Engineer: The target is a DUF1993 domain-containing protein, and the starting design is an 87-residue minibinder.

Target sequence: MSLSHHQIALPTYIRMLGNLSAFIDKALEFCSAGKIDETVLLQTRLYPNMLPLVKQFQIATDQAKGSIARLSGIAAPKFADDETTFAQLKARIATTLDYLNGIPADALGEVKGKEVVLPWMQDHPLEGEFYLLHFAIPNVYFHVSTTYAILRHVGVPLGKNDFIGEL

Starting binder: GKKFKKIYVDDDMSNSELLEFLYDLINQLLEEFPNDPEVRKELFSFFEELEAKPKKQREIMKAVAEAIKKGASPRELIKIIRDILRR

This is the structural model for those sequences.
Amino acid sequence: MSLSHHQIALPTYIRMLGNLSAFIDKALEFCSAGKIDETVLLQTRLYPNMLPLVKQFQIATDQAKGSIARLSGIAAPKFADDETTFAQLKARIATTLDYLNGIPADALGEVKGKEVVLPWMQDHPLEGEFYLLHFAIPNVYFHVSTTYAILRHVGVPLGKNDFIGEL
Amino acid sequence: GKKFKKIYVDDDMSNSELLEFLYDLINQLLEEFPNDPEVRKELFSFFEELEAKPKKQREIMKAVAEAIKKGASPRELIKIIRDILRR
Repeated sequence: MSLSHHQIALPTYIRMLGNLSAFIDKALEFCSAGKIDETVLLQTRLYPNMLPLVKQFQIATDQAKGSIARLSGIAAPKFADDETTFAQLKARIATTLDYLNGIPADALGEVKGKEVVLPWMQDHPLEGEFYLLHFAIPNVYFHVSTTYAILRHVGVPLGKNDFIGEL
Repeated sequence: GKKFKKIYVDDDMSNSELLEFLYDLINQLLEEFPNDPEVRKELFSFFEELEAKPKKQREIMKAVAEAIKKGASPRELIKIIRDILRR
């Protein structure tokens, strides 16, 4: 007996995006306590050539919903990518979680051998299991981890357990 | 010179995905000029200019993608980005 790709991906994404949403609660408390303008915080980056905090949230949700839409054929919500507040980002995450929680257990089907054609890499199709395990999932972790790092860097009191989530 | 991977611009790419690709490209260009402070200063200015001019991001990516298909050099790619940002 083996895990299906649905059993690997959906709980992973739902857990990580839930943790991402919880980061916002601590960020808002930090902003309130320090009288910090959240719109300024959302433009913070670790270095001038890296994407700012707001984009890290957006791309984390994009990779989660986008990978499931590509593998299942079930259309994901589209976003304007114009968030300027943590409340707007929390709503984005909630909409993404609603989509992911609605994905039926058999919706991904057999991913091995499936051809995934990324729109920007049309000359280089990816094998479906490779795409899911080695591109899509790591991408979500990367952006959630980078979000953690930016928030921790500026002083939001996150710990490893906020990233891992409740055990 | 260095050959950049071919890339295709899809109208369904999100603005955040498009910006991420542009950042990756500019970071690759920075690697091509490790000892040229004037080129590096200009490349660093592109990150801020791109975010200030979101309507130009898709135009730049389409132009760069086409130039890469034709074998454009790093300096040719920098000129394309500069010309569109400051037009």

What does the site look like?

Analyst: It combines target helix residues such as K55, Q58, I59 and H143 with loops carrying R45, Y47 to P52, D81 and W120. The binder faces it with a loop and its first two helices. All structures and binding effects here are computed, not measured. Each trial modifies the best design so far, the baseline.

Engineer: How does the binder fare with I7T and F47A?

Analyst: I7, in the loop, grazes target W120, while F47 in helix 2 rests against target N49. The pair is predicted to be damaging. T7 meets target K114, but A47 has no lasting contact, and binder N27 loses part of its hold on N49. Weaker packing around N49 may be responsible, though neither substitution is tested alone.

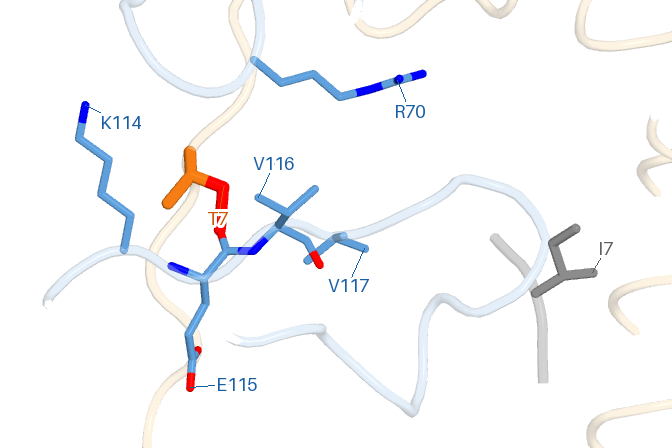
I7T near target R70 and K114 to V117, with the old binder laid onto the new pose, the old side chain gray, the new one orange and target residues blue. The close-ups each come from a single predicted structure, whose polar contacts are dashed; the discussion ignores those that don't recur across predictions.

Engineer: What about S16W, in helix 1?

Analyst: S16 hydrogen-bonds to target K55 and Q58 and lies against I59. Predicted affinity falls sharply. The binder cannot be placed reliably, so there are no new contacts to read, but tryptophan is probably too bulky here.

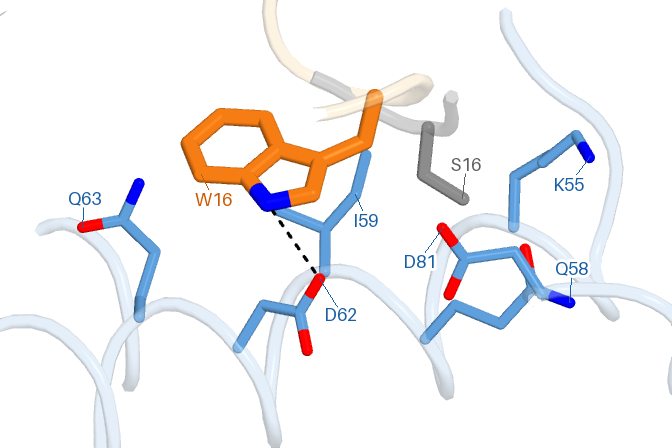
S16W with target K55, Q58, I59 and D81.

Engineer: And Y23R, further along that helix?

Analyst: Y23 hydrogen-bonds to target R45 and covers N49, M50 and L51. The substitution is predicted to diminish binding. Arginine reaches the N49 backbone and still touches N49 and L51, but gives up R45 and M50, and binder N27 loses its hydrogen bonds to N49. A flat ring seems to suit this loop better than a flexible, charged chain.

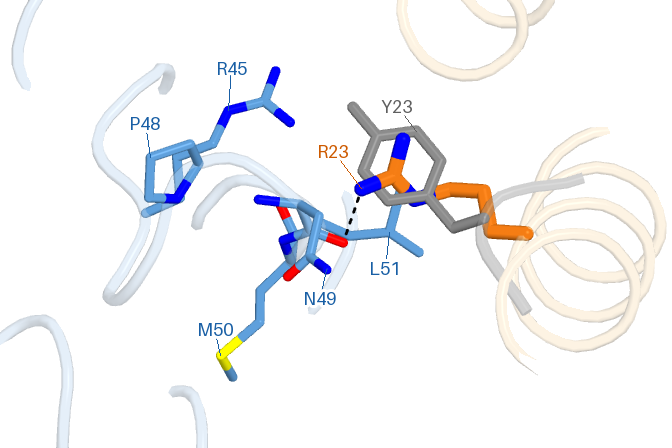
Y23R beside target R45 and P48 to L51.

Engineer: What does S16V do?

Analyst: It removes the hydroxyl that bonds to target K55 and Q58, and is predicted to be tolerated, leaving the baseline unchanged. Valine nestles against target Q58, I59 and D81, and its backbone hydrogen-bonds to D81. The added packing plausibly offsets the lost bonds.

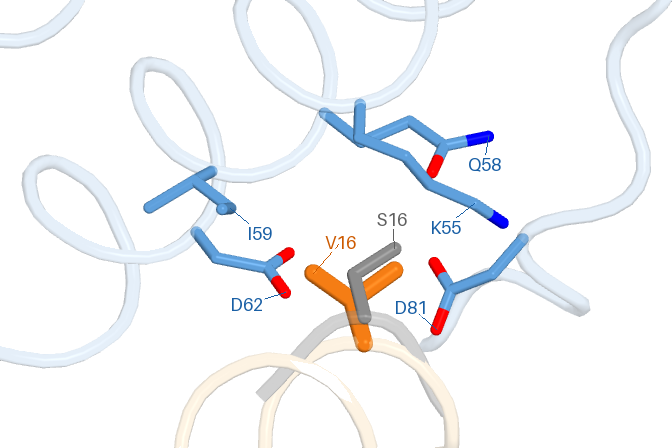
S16V among target K55, Q58, I59 and D81.

Engineer: Suppose E20D and Y23F come together.

Analyst: E20, in helix 1, touches target L51 and I59 and hydrogen-bonds to H143; Y23 bonds to target R45 while covering the N49 loop. The variant scores level with the baseline and is not kept. Both new residues retain their packing, but the H143 and R45 bonds disappear, which suggests that neither is essential.

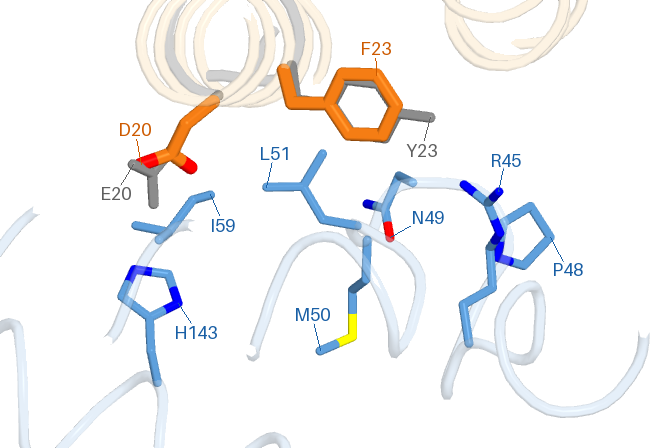
Y23F and E20D with target R45, N49, L51, I59 and H143.

Engineer: How about Y23R with F44S?

Analyst: Y23 and F44 share the same target loop, with F44 reaching from helix 2 to Y47, P48 and N49. This trial is predicted to be harmful. S44 makes no stable contact, and R23, though bonded to the N49 backbone, sits near the positive charge of target R45. Lost packing and repulsion may both contribute.

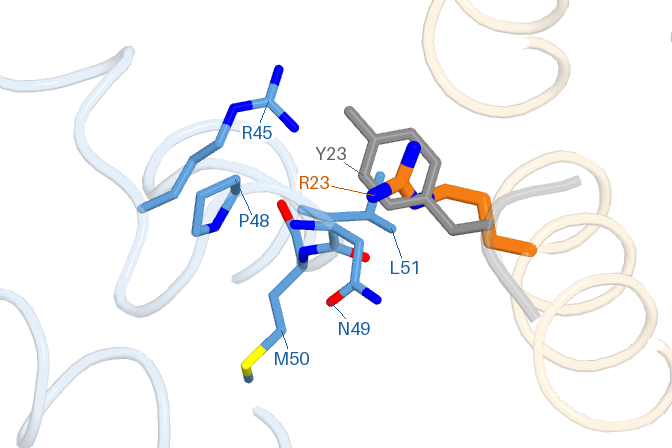
Y23R near target R45, N49, M50 and L51.

Engineer: What happens with F44T alone?

Analyst: It replaces the ring lying across target Y47, P48 and N49, and it scores below the baseline. Threonine keeps none of those contacts, and the rest of the interface is unchanged. Position 44 appears to need a side chain large enough to reach the loop.

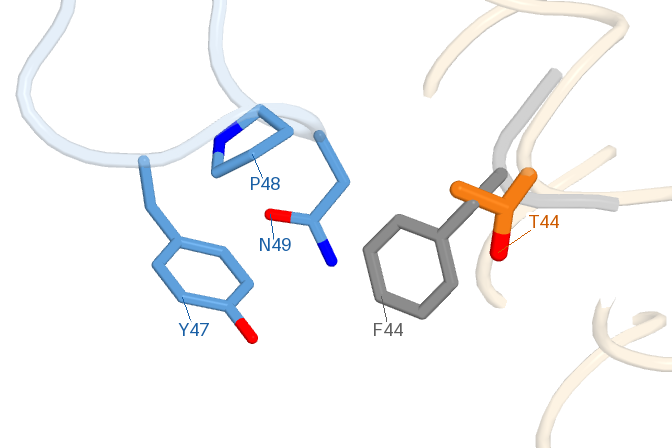
F44T opposite target Y47, P48 and N49.

Engineer: What is the prediction for K6Y with E20F?

Analyst: K6, in the loop, has no regular partner, while E20 meets target L51, I59 and H143. The combination is predicted to be severely damaging. Y6 only brushes target W120. F20 touches the same residues as glutamate without the hydrogen bond, and binder S16 loses contact with I59. The ring may crowd a spot that prefers an acid, but K6Y could share the blame.

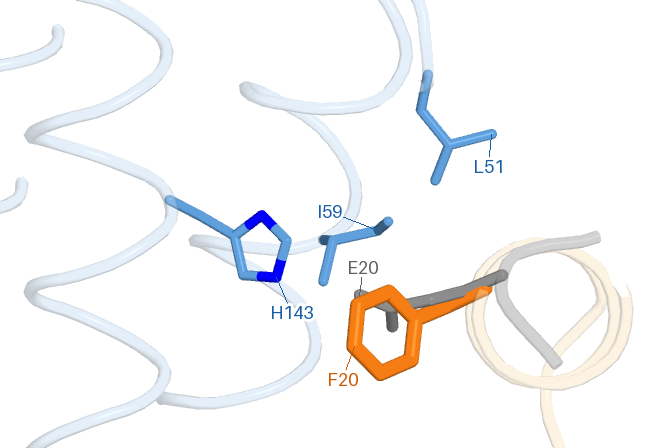
E20F with target L51, I59 and H143.

Engineer: And E20L by itself?

Analyst: The glutamate beside target L51, I59 and H143 is again replaced, and predicted affinity falls. Leucine keeps the L51 and I59 packing but lacks the H143 bond. Aspartate also lacks that bond and is tolerated, so the contacts don't explain the difference. Charge or polarity may be what matters.

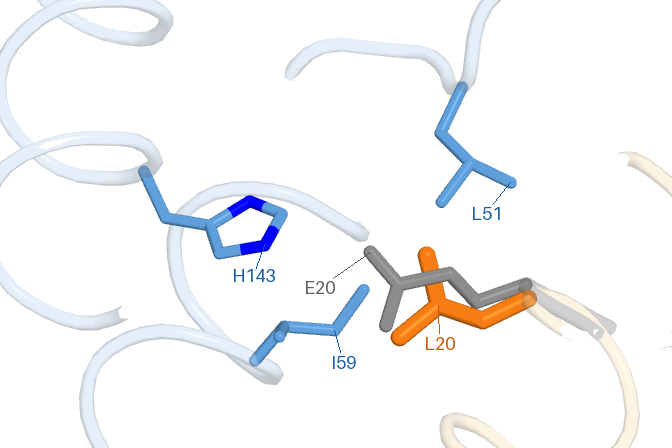
E20L beside target L51, I59 and H143.

Engineer: How do L19K and E51Q fare?

Analyst: L19, in helix 1, leans on target L51 and K55, and binder E51, in helix 2, forms a salt bridge with target R45. Together the substitutions are predicted to diminish binding greatly. No trustworthy arrangement of the complex emerges. One possibility is that lysine spoils a nonpolar contact while bringing positive charge next to target K55.

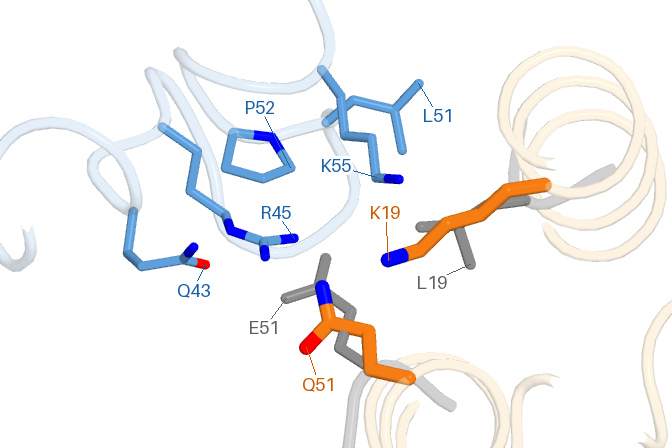
L19K and E51Q with target Q43, R45, L51, P52 and K55.

Engineer: What about M13E with L19V?

Analyst: M13, in the loop, rests on target W120, and L19 spans target L51 and K55. This variant scores below the baseline. E13 leaves W120 and only skims target K78, while V19 keeps K55 but misses L51. Either loss of hydrophobic contact could account for the result.

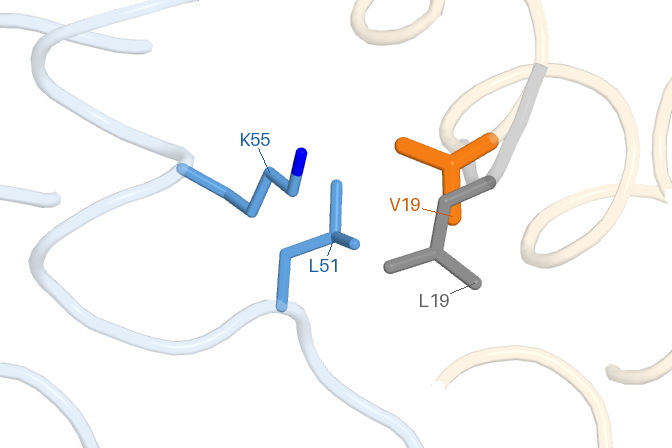
L19V next to target L51 and K55.

Engineer: And D10E with E51Q?

Analyst: D10, in the loop, touches target P119, and E51 pairs with target R45. The changes are predicted to be harmless but bring no gain, so the baseline stays. E10 keeps P119 and hydrogen-bonds to target Q122; Q51 bonds to target Q43 and R45 and touches P52. The salt bridge looks replaceable, making L19K the likelier culprit in its earlier pairing with E51Q.

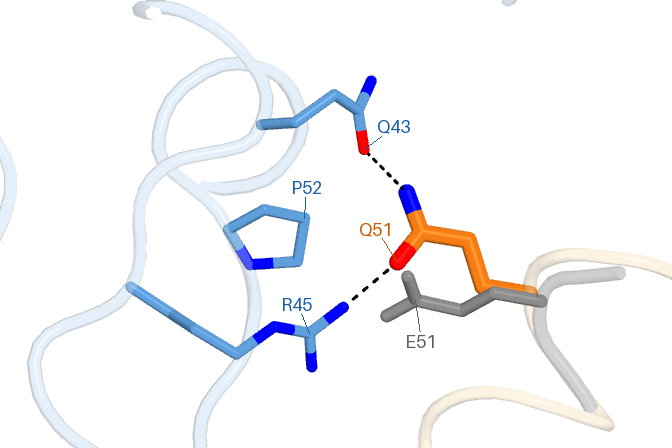
E51Q near target Q43, R45 and P52.

Engineer: What if those positions take D10S and E51Y?

Analyst: The old partners are again target P119 for D10 and R45 for E51. This pair is predicted to boost binding, and both substitutions enter the baseline. S10 still touches P119. Y51 hydrogen-bonds to target Q43 and lies against Q43, P52 and K55, while binder E48 takes over the salt bridge to R45. The ring's broader packing is a likely cause, although its effect is not separated from that of D10S.

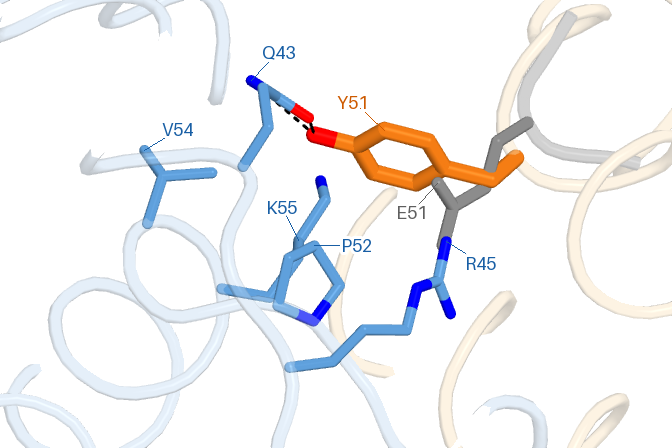
E51Y with target Q43, R45, P52, V54 and K55.

Engineer: From that baseline, what do N27D and Y51E do?

Analyst: N27, in helix 1, hydrogen-bonds to the backbone and side chain of target N49, and Y51 covers target Q43, P52 and K55. The variant scores far below the baseline. Its placement is too uncertain to assign contacts. Since the starting design docks with E51, suspicion falls on N27D: aspartate cannot donate hydrogen bonds as the asparagine amide does. Losing the tyrosine may add to the cost.

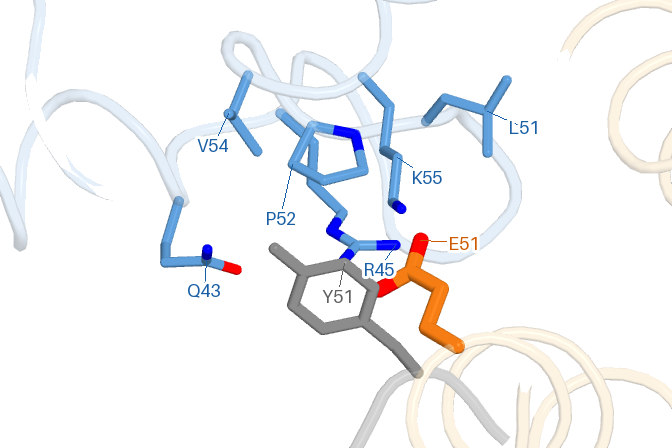
Y51E among target Q43, R45, P52 and K55.

Engineer: How does S16T compare?

Analyst: In the baseline, S16 hydrogen-bonds to target K55, Q58 and D81 and touches I59. The substitution is predicted to be advantageous and is carried forward. Threonine keeps K55, D81 and I59 but drops Q58. Binder S14 also loses its bond to target D62, and binder E20 loses target L51 and H143, so the contacts alone don't explain the gain. Threonine may combine valine's branched shape with serine's hydroxyl.

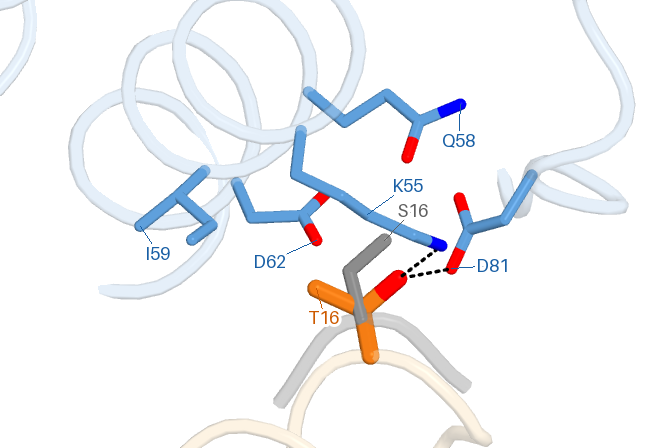
S16T with target K55, Q58, I59, D62 and D81.

Engineer: Which design comes out best overall?

Analyst: The one carrying D10S, S16T and E51Y. It scores far above the start, and its interface is predicted with confidence.

Final binder: GKKFKKIYVSDDMSNTELLEFLYDLINQLLEEFPNDPEVRKELFSFFEELYAKPKKQREIMKAVAEAIKKGASPRELIKIIRDILRR

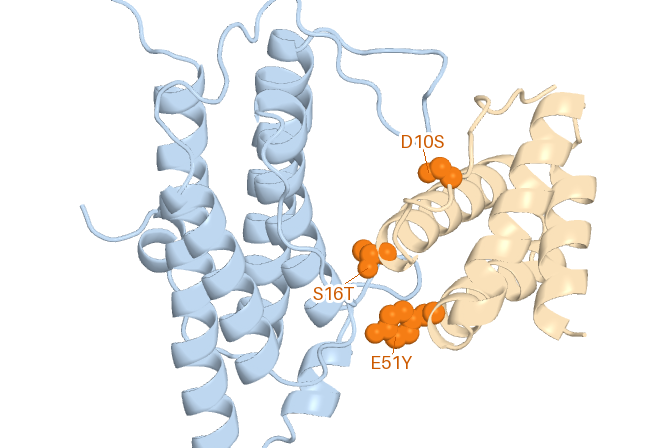
The final complex, with the target pale blue, the binder pale orange and the side chains changed by D10S, S16T and E51Y as orange spheres.

Engineer: So what does this target want from a binder?

Analyst: The predictions favor aromatic rings at binder positions 23, 44 and probably 47 around the target's N49 loop, with binder N27 supplying hydrogen bonds. In helix 1, they favor a small residue at 16, with threonine the best of those tried, an acid at 20 and, on evidence from paired substitutions, leucine at 19. Tyrosine at binder position 51, favored alongside S10, covers target Q43, P52 and K55 while binder E48 pairs with R45. Binder Y8, M13, E17 and F21 surround target W120 in the final model, though none is tested alone.

They disfavor great bulk at 16, hydrophobic residues at 20, arginine at 23 and small polar residues at 44. Lysine at 19 and aspartate at 27 also look best avoided, although each appears only with another substitution.